Biochemist: The target is a polysaccharide lyase beta-sandwich domain-containing protein from Streptobacillus moniliformis: MKRLDNVAHIIKKDNILAINSWKSDKLYFDGIEINNEISLIRKVNGTNVSLTIADPNHRLSEAKIVLDGYYTSKDLPVINKNNKTIITFKLDKNGMSKTINLIKK

The starting nanobody, numbered sequentially along its chain, is: QVQLVESGGGLVQPGGSLRLSCAASRSLSSIFRMGWYRQAPGKERESVASHGADGGTRYADSVKGRFTISRDNAKNTVYLQMNSLKPEDTAVYYCTTLAFSGEGLSWGQGTQVTVSS

This is the structural model for those sequences.
Amino acid sequence: MKRLDNVAHIIKKDNILAINSWKSDKLYFDGIEINNEISLIRKVNGTNVSLTIADPNHRLSEAKIVLDGYYTSKDLPVINKNNKTIITFKLDKNGMSKTINLIKK
Amino acid sequence: QVQLVESGGGLVQPGGSLRLSCAASRSLSSIFRMGWYRQAPGKERESVASHGADGGTRYADSVKGRFTISRDNAKNTVYLQMNSLKPEDTAVYYCTTLAFSGEGLSWGQGTQVTVSS
Repeated sequence: MKRLDNVAHIIKKDNILAINSWKSDKLYFDGIEINNEISLIRKVNGTNVSLTIADPNHRLSEAKIVLDGYYTSKDLPVINKNNKTIITFKLDKNGMSKTINLIKK
Repeated sequence: QVQLVESGGGLVQPGGSLRLSCAASRSLSSIFRMGWYRQAPGKERESVASHGADGGTRYADSVKGRFTISRDNAKNTVYLQMNSLKPEDTAVYYCTTLAFSGEGLSWGQGTQVTVSS
């Protein structure tokens, strides 16, 4: 269990990574870059990876997540460039979470 | 899914206090983030307070210093202590959780808080 002095709370156990970011600029941990104050849960099962993103402050219309390595998704378009995967998606102000399913190449 | 039951709402005069409770159907150890949101008639839902599994807390600027979120793991319950209440705090208050399972946010039914001068 890790805490970064009012910047983020990070729990990694088994196949689950959970991040609660208080930081409005870049936060990087374990191959994930987050540029917003969000909660994120990553679950890994082989090549199948799911990201559940919640905006508990209900302040974002759009979020960006950058992953190390290449992933594909049938849920939304992603950009594979320079050994990274860039995911940009909308968070509905009335919706509070979104799950994105990925396959690691 | 985590089931959530809110209680403790009611009618109170300005300057008064209320304590909201949110009972969860699952151990709080399985819950990564818990929060309180509110929605006034005709307004967008807004985050009020949140509590992370590691004990971290966050508050909306409009309630900071007046509201306190806390948890009792033995009772699987999260509380919102609301002090120095103002008419602007009138809203339906919802408890939310994000479980480590990644099932998305769970919501309670809401509890009405009315601050009437």

Structural biologist: Every structure and effect here is computed, with no lab measurement behind it.

Biochemist: What does R33L+S50V+R58Y do to the nanobody?

Structural biologist: It ranks worse than the starting design, which remains our template. R33 in CDR1 hydrogen-bonds to the target's N20 and rests against P56, while S50 and R58 in CDR2 graze and pack against its W22, respectively. Leucine cannot make that side-chain hydrogen bond, which may matter, but the mutant has no reliable pose to check.

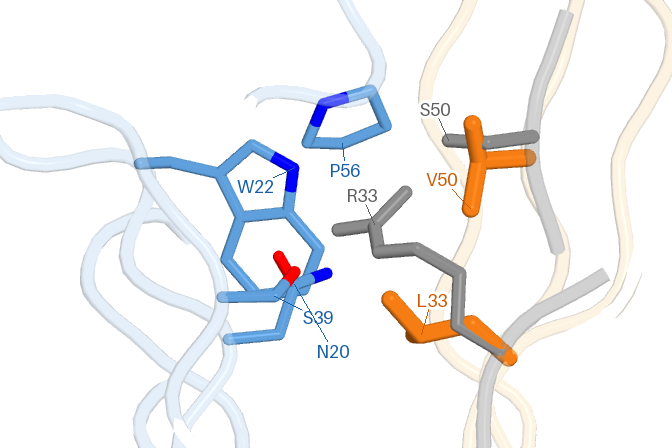
R33L and S50V near target N20, W22 and P56, with old side chains gray, new ones orange and target residues blue. These views use one predicted model apiece and draw its polar contacts as dashes; the text goes by what most predictions agree on, which may be fewer bonds.

Biochemist: How about F32Y+S101E?

Structural biologist: That ranks far worse, with no dependable pose. F32 in CDR1 lies on a largely nonpolar target patch of I11, A18, I19, N20 and I41, where tyrosine's hydroxyl might be buried without a partner. S101 in CDR3 makes a backbone hydrogen bond to the target's K43, and glutamate could disturb that stretch of loop.

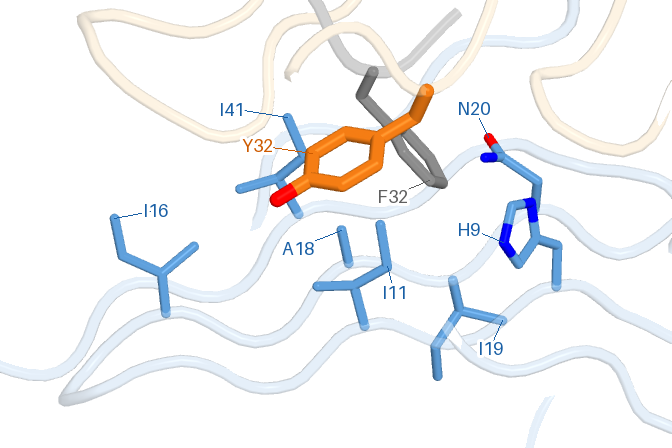
F32Y beside target I11, A18, I19, N20 and I41.

Biochemist: And F32W+F100G?

Structural biologist: It underperforms badly in silico. The template's F32 and F100, the latter in CDR3, both cover the target's I11 and A18. Tryptophan may be too bulky there, while glycine removes a ring and loosens the loop. The mutant's placement is too uncertain to separate those effects.

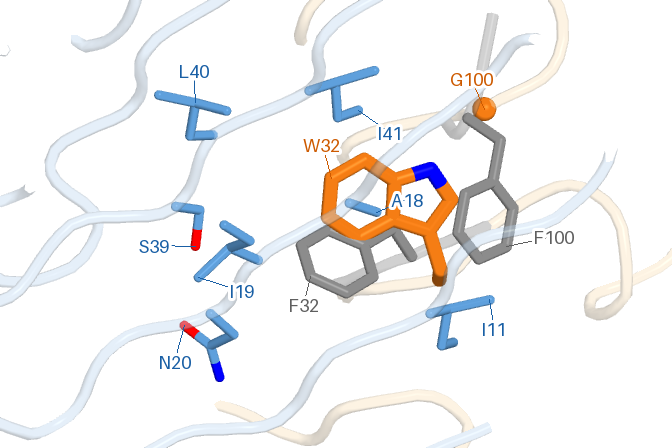
F32W and F100G, laid onto the earlier design's pose, near target I11, A18 and I41.

Biochemist: What if the pair is F32W+S101E?

Structural biologist: Affinity is expected to fall sharply, and again no convincing pose emerges. F100 is intact this time, so its loss cannot explain both tryptophan mutants. Crowding at the target's I11 and A18 is plausible, but so is disruption near its K43, since S101E also accompanied F32Y.

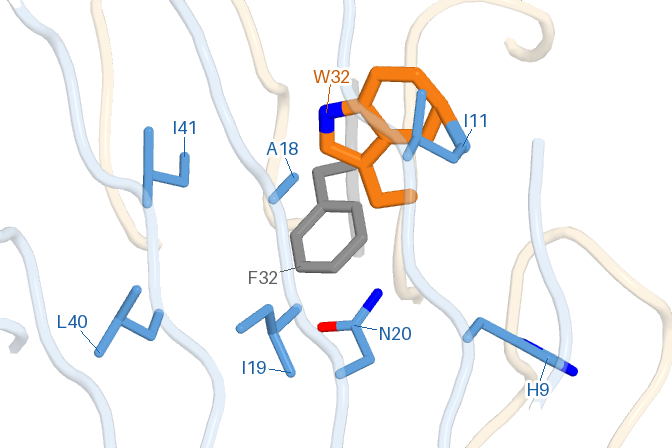
F32W among target I11, A18, I19, N20 and I41.

Biochemist: How does G56Q+R58H+L98F fare?

Structural biologist: It ranks better and becomes the template. In CDR3, L98 touches only the target's I41, whereas F98 spreads across S39, L40 and I41, as a broad ring can on a sheet. In CDR2, G56 merely brushes the target's R3 and H9, but Q56 hydrogen-bonds to the backbone of N6 and A8. The binder's H58 keeps the packing on target W22. Elsewhere, F32 gains the target's H9 and I10, though S101 and G102 lose their backbone hydrogen bonds. No single replacement can take the credit.

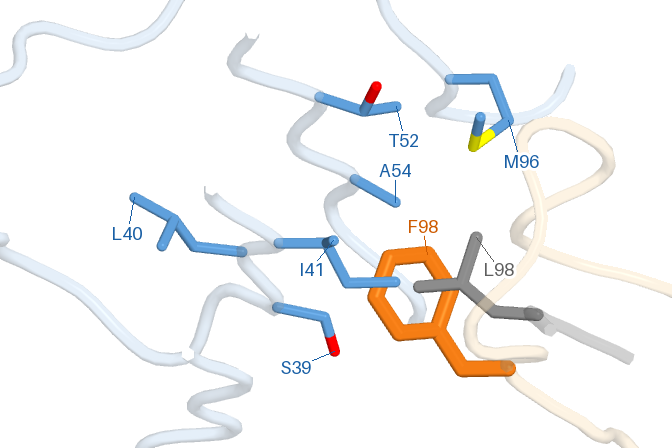
L98F against target S39, L40 and I41.

Biochemist: What happens with Q56G+H58R?

Structural biologist: The mutant ranks far below the template and cannot be placed with confidence. It restores the original CDR2, removing the glutamine that reaches the target's N6 and A8 and swapping the histidine on W22. Only L98F remains, so that replacement alone apparently does not account for the gain.

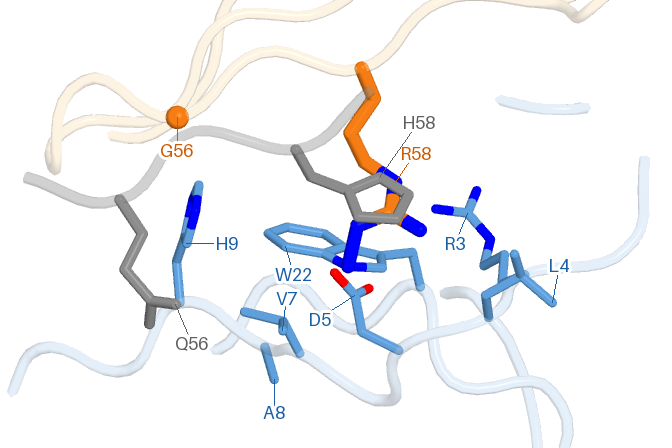
Q56G and H58R near target R3, A8, H9 and W22.

Biochemist: And H58R+F98L, with Q56 left in?

Structural biologist: This also underperforms by a wide margin, without a settled pose. Leucine offers less surface to the target's S39, L40 and I41, and histidine again leaves W22. Q56 alone is evidently insufficient too. Both reversions include H58R, so either histidine matters in this template or the replacements work together.

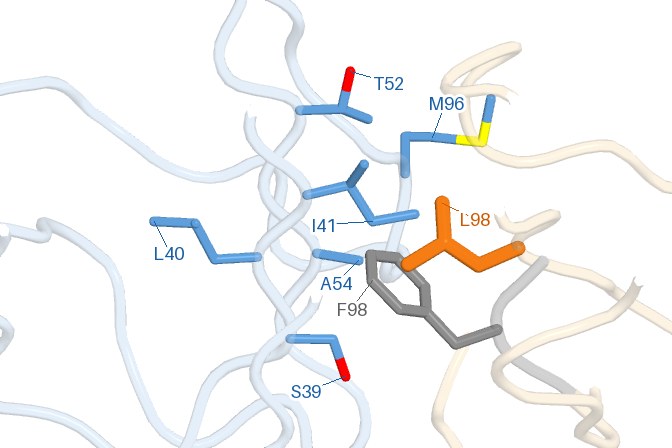
F98L beside target S39, L40 and I41.

Biochemist: What about F32Y+G52P+E103G?

Structural biologist: It is expected to reduce affinity greatly, and its pose is unresolved. Tyrosine again adds a hydroxyl at the target's I11 and A18 patch. G52 in CDR2 only skims the target's H9, and E103 in CDR3 its M96, so little direct contact is at stake there. Proline's rigidity or glycine's flexibility could still reshape those loops.

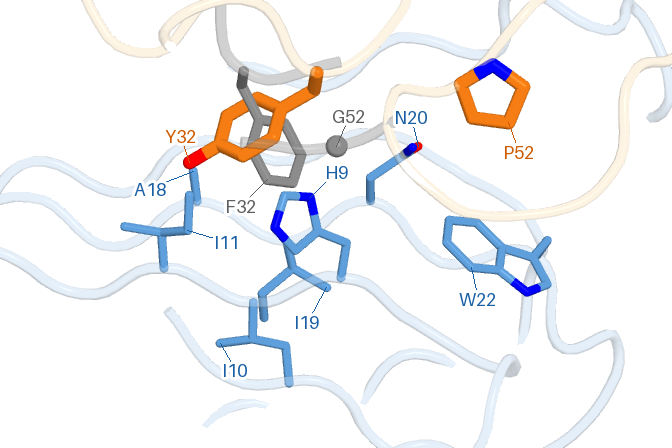
F32Y and G52P near target H9, I11, A18 and N20.

Biochemist: Where does G52L+H58R land?

Structural biologist: Far worse than the template, with no trustworthy pose. Leucine adds bulk where glycine grazes the target's H9, and arginine displaces the histidine on W22. Leucine may fit poorly, but H58R appears in the two reversions as well, so I cannot single it out.

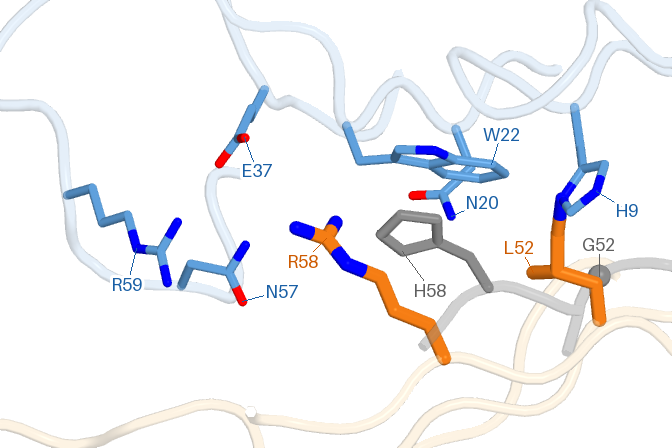
G52L and H58R around target H9, N20, W22 and E37.

Biochemist: What is the prediction for G52Q+F98L+S101N?

Structural biologist: It ranks much worse. Glutamine brings a polar side chain near the target's H9, leucine gives up the ring on S39, L40 and I41, and asparagine replaces a serine that now hardly meets K43. Losing the ring is a reasonable suspect, although the prediction yields no firm pose to test that.

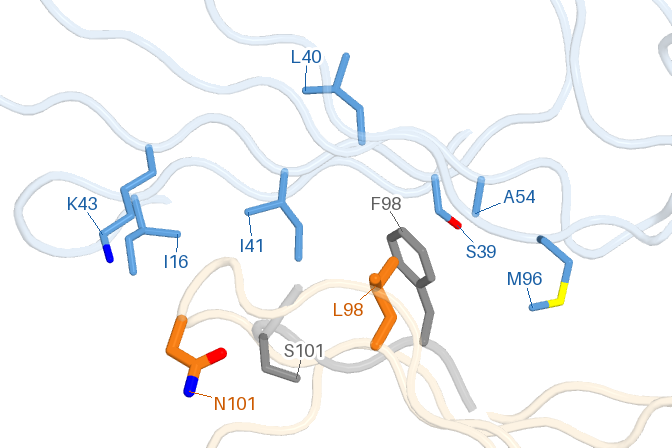
F98L and S101N near target S39, L40, I41 and K43.

Biochemist: How does G52A+L105F compare?

Structural biologist: It underperforms in silico. Alanine packs on the target's H9, which glycine scarcely reaches, and F105 in CDR3 touches the same target residues as leucine, A54 and P56. Meanwhile Q56 gains a hydrogen bond to target R3, S50 loses one to H9, and the framework's R45 loses a backbone bond to R59. These mixed changes do not clearly explain the drop.

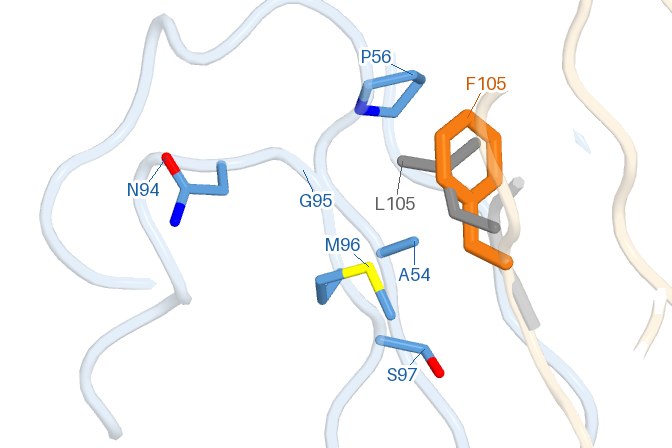
L105F beside target A54, P56 and M96.

Biochemist: And G52I+Q56G?

Structural biologist: This pair is expected to enhance affinity, and it becomes the template. Isoleucine packs against the target's H9, N20 and W22, apparently filling space that glycine leaves empty. G56 gives up the bonds to the target's N6 and A8 backbone, but the framework's Y37 regains one to the backbone of P56, and R33 packs on that proline again. Isoleucine's branching close to the backbone may suit this spot, although the other residues tried at 52 came with different partners.

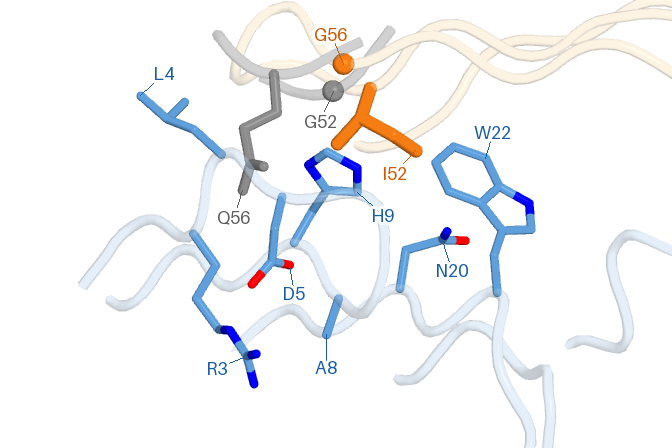
G52I and Q56G near target A8, H9, N20 and W22.

Biochemist: What does F32L+S101N do on that template?

Structural biologist: It ranks far worse, and the binder finds no definite position. Leucine is still hydrophobic, but may not cover the target's I11, A18, I19, N20 and I41 as a flat ring does. Asparagine could also upset the backbone bond to target K43, which S101 has recovered in this template.

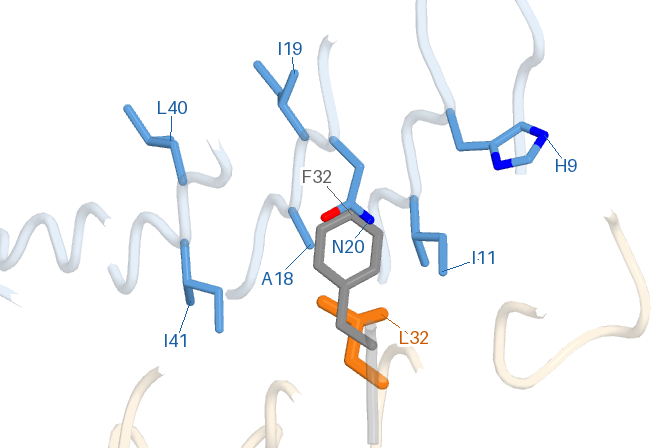
F32L against target I11, A18, I19, N20 and I41.

Biochemist: How about T57V+H58R?

Structural biologist: It outperforms the template in silico and takes its place. R58 keeps histidine's packing on the target's W22 and adds a salt bridge to E37, a good use of a long, positively charged side chain. V57, also in CDR2, just brushes W22, where threonine has no consistent contact, while S50 stops packing there. Earlier H58R mutants rank far worse, so arginine's value probably depends on its surroundings, perhaps I52 or V57.

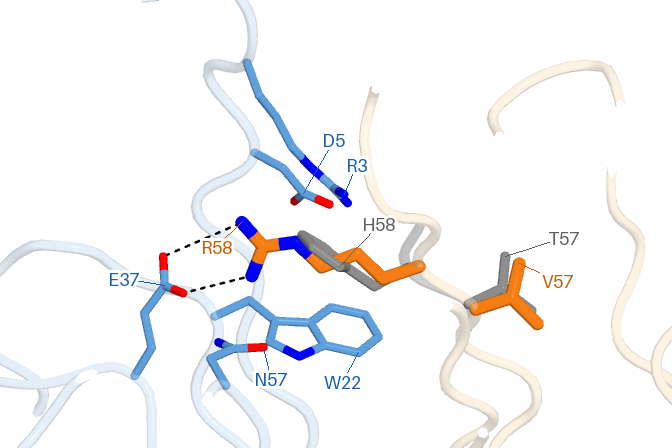
T57V and H58R near target W22 and E37.

Biochemist: What comes of F98Y+F100Q?

Structural biologist: A steep loss of affinity is predicted, with no credible pose. F98 now spans the target's S39, L40, I41, T52 and A54, and F100 covers I11 and A18. Both replacements put polar groups on fairly nonpolar surfaces, where shedding water may cost more than they gain.

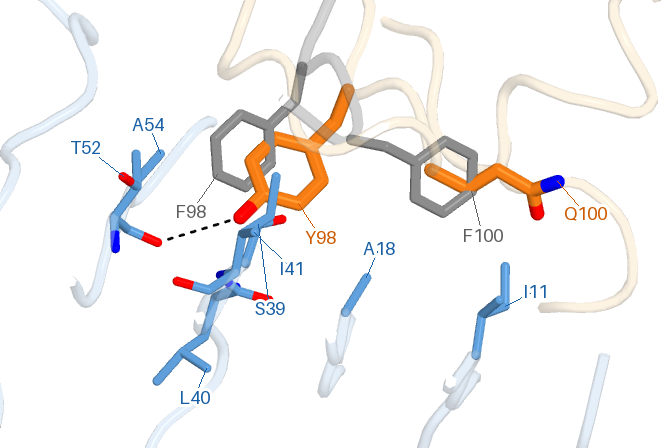
F98Y and F100Q over target I11, A18, S39, L40 and I41.

Biochemist: And R58N+G104L?

Structural biologist: That mutant ranks far worse. Asparagine still packs on the target's W22 but, short and neutral, loses the salt bridge to E37. In CDR3, G104 lightly touches the target's T52 and S97, whereas leucine packs on N94 and M96. Its neighbours lose out: G102 drops its backbone bond to target T52, and L105 leaves A54 and M96. The added bulk may displace the loop, so either replacement could be responsible.

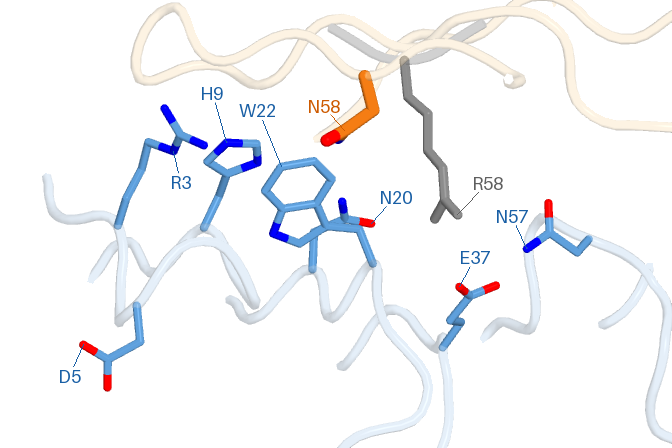
R58N near target W22 and E37.

Biochemist: Which design comes out best overall?

Structural biologist: The one carrying G52I+T57V+L98F relative to the start. It ranks far better than the starting design, and its interface is predicted with confidence: QVQLVESGGGLVQPGGSLRLSCAASRSLSSIFRMGWYRQAPGKERESVASHIADGGVRYADSVKGRFTISRDNAKNTVYLQMNSLKPEDTAVYYCTTFAFSGEGLSWGQGTQVTVSS

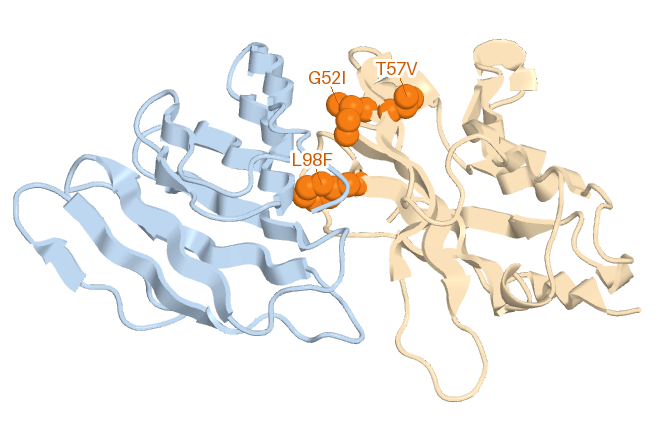
The whole final complex, with the target pale blue, the binder pale orange and side chains that differ from the start as orange spheres.

Biochemist: So what does this target want from a binder?

Structural biologist: The predictions favor phenylalanines on its strands: binder F32 and F100 over the target's I11 and A18, and F98 across S39, L40, I41, T52 and A54. They favor isoleucine at binder position 52, against the target's H9, N20 and W22, and, with I52 and V57 present, arginine at 58 to pack on W22 and pair with E37.

Hydrogen bonds run from binder R33 to target N20, D54 to H9, and Y37 to the P56 backbone. CDR3 adds backbone bonds from S101, G102 and L105 to the target's K43, T52 and S97, while binder L105 and W107 cover target M96.

The predictions argue against resizing the three phenylalanines or making them more polar, and against replacing S101 or adding bulk at 104 and 105. Every mutant combines replacements, though, so these preferences are inferences, and position 58 suggests that they can shift with the neighbouring residues.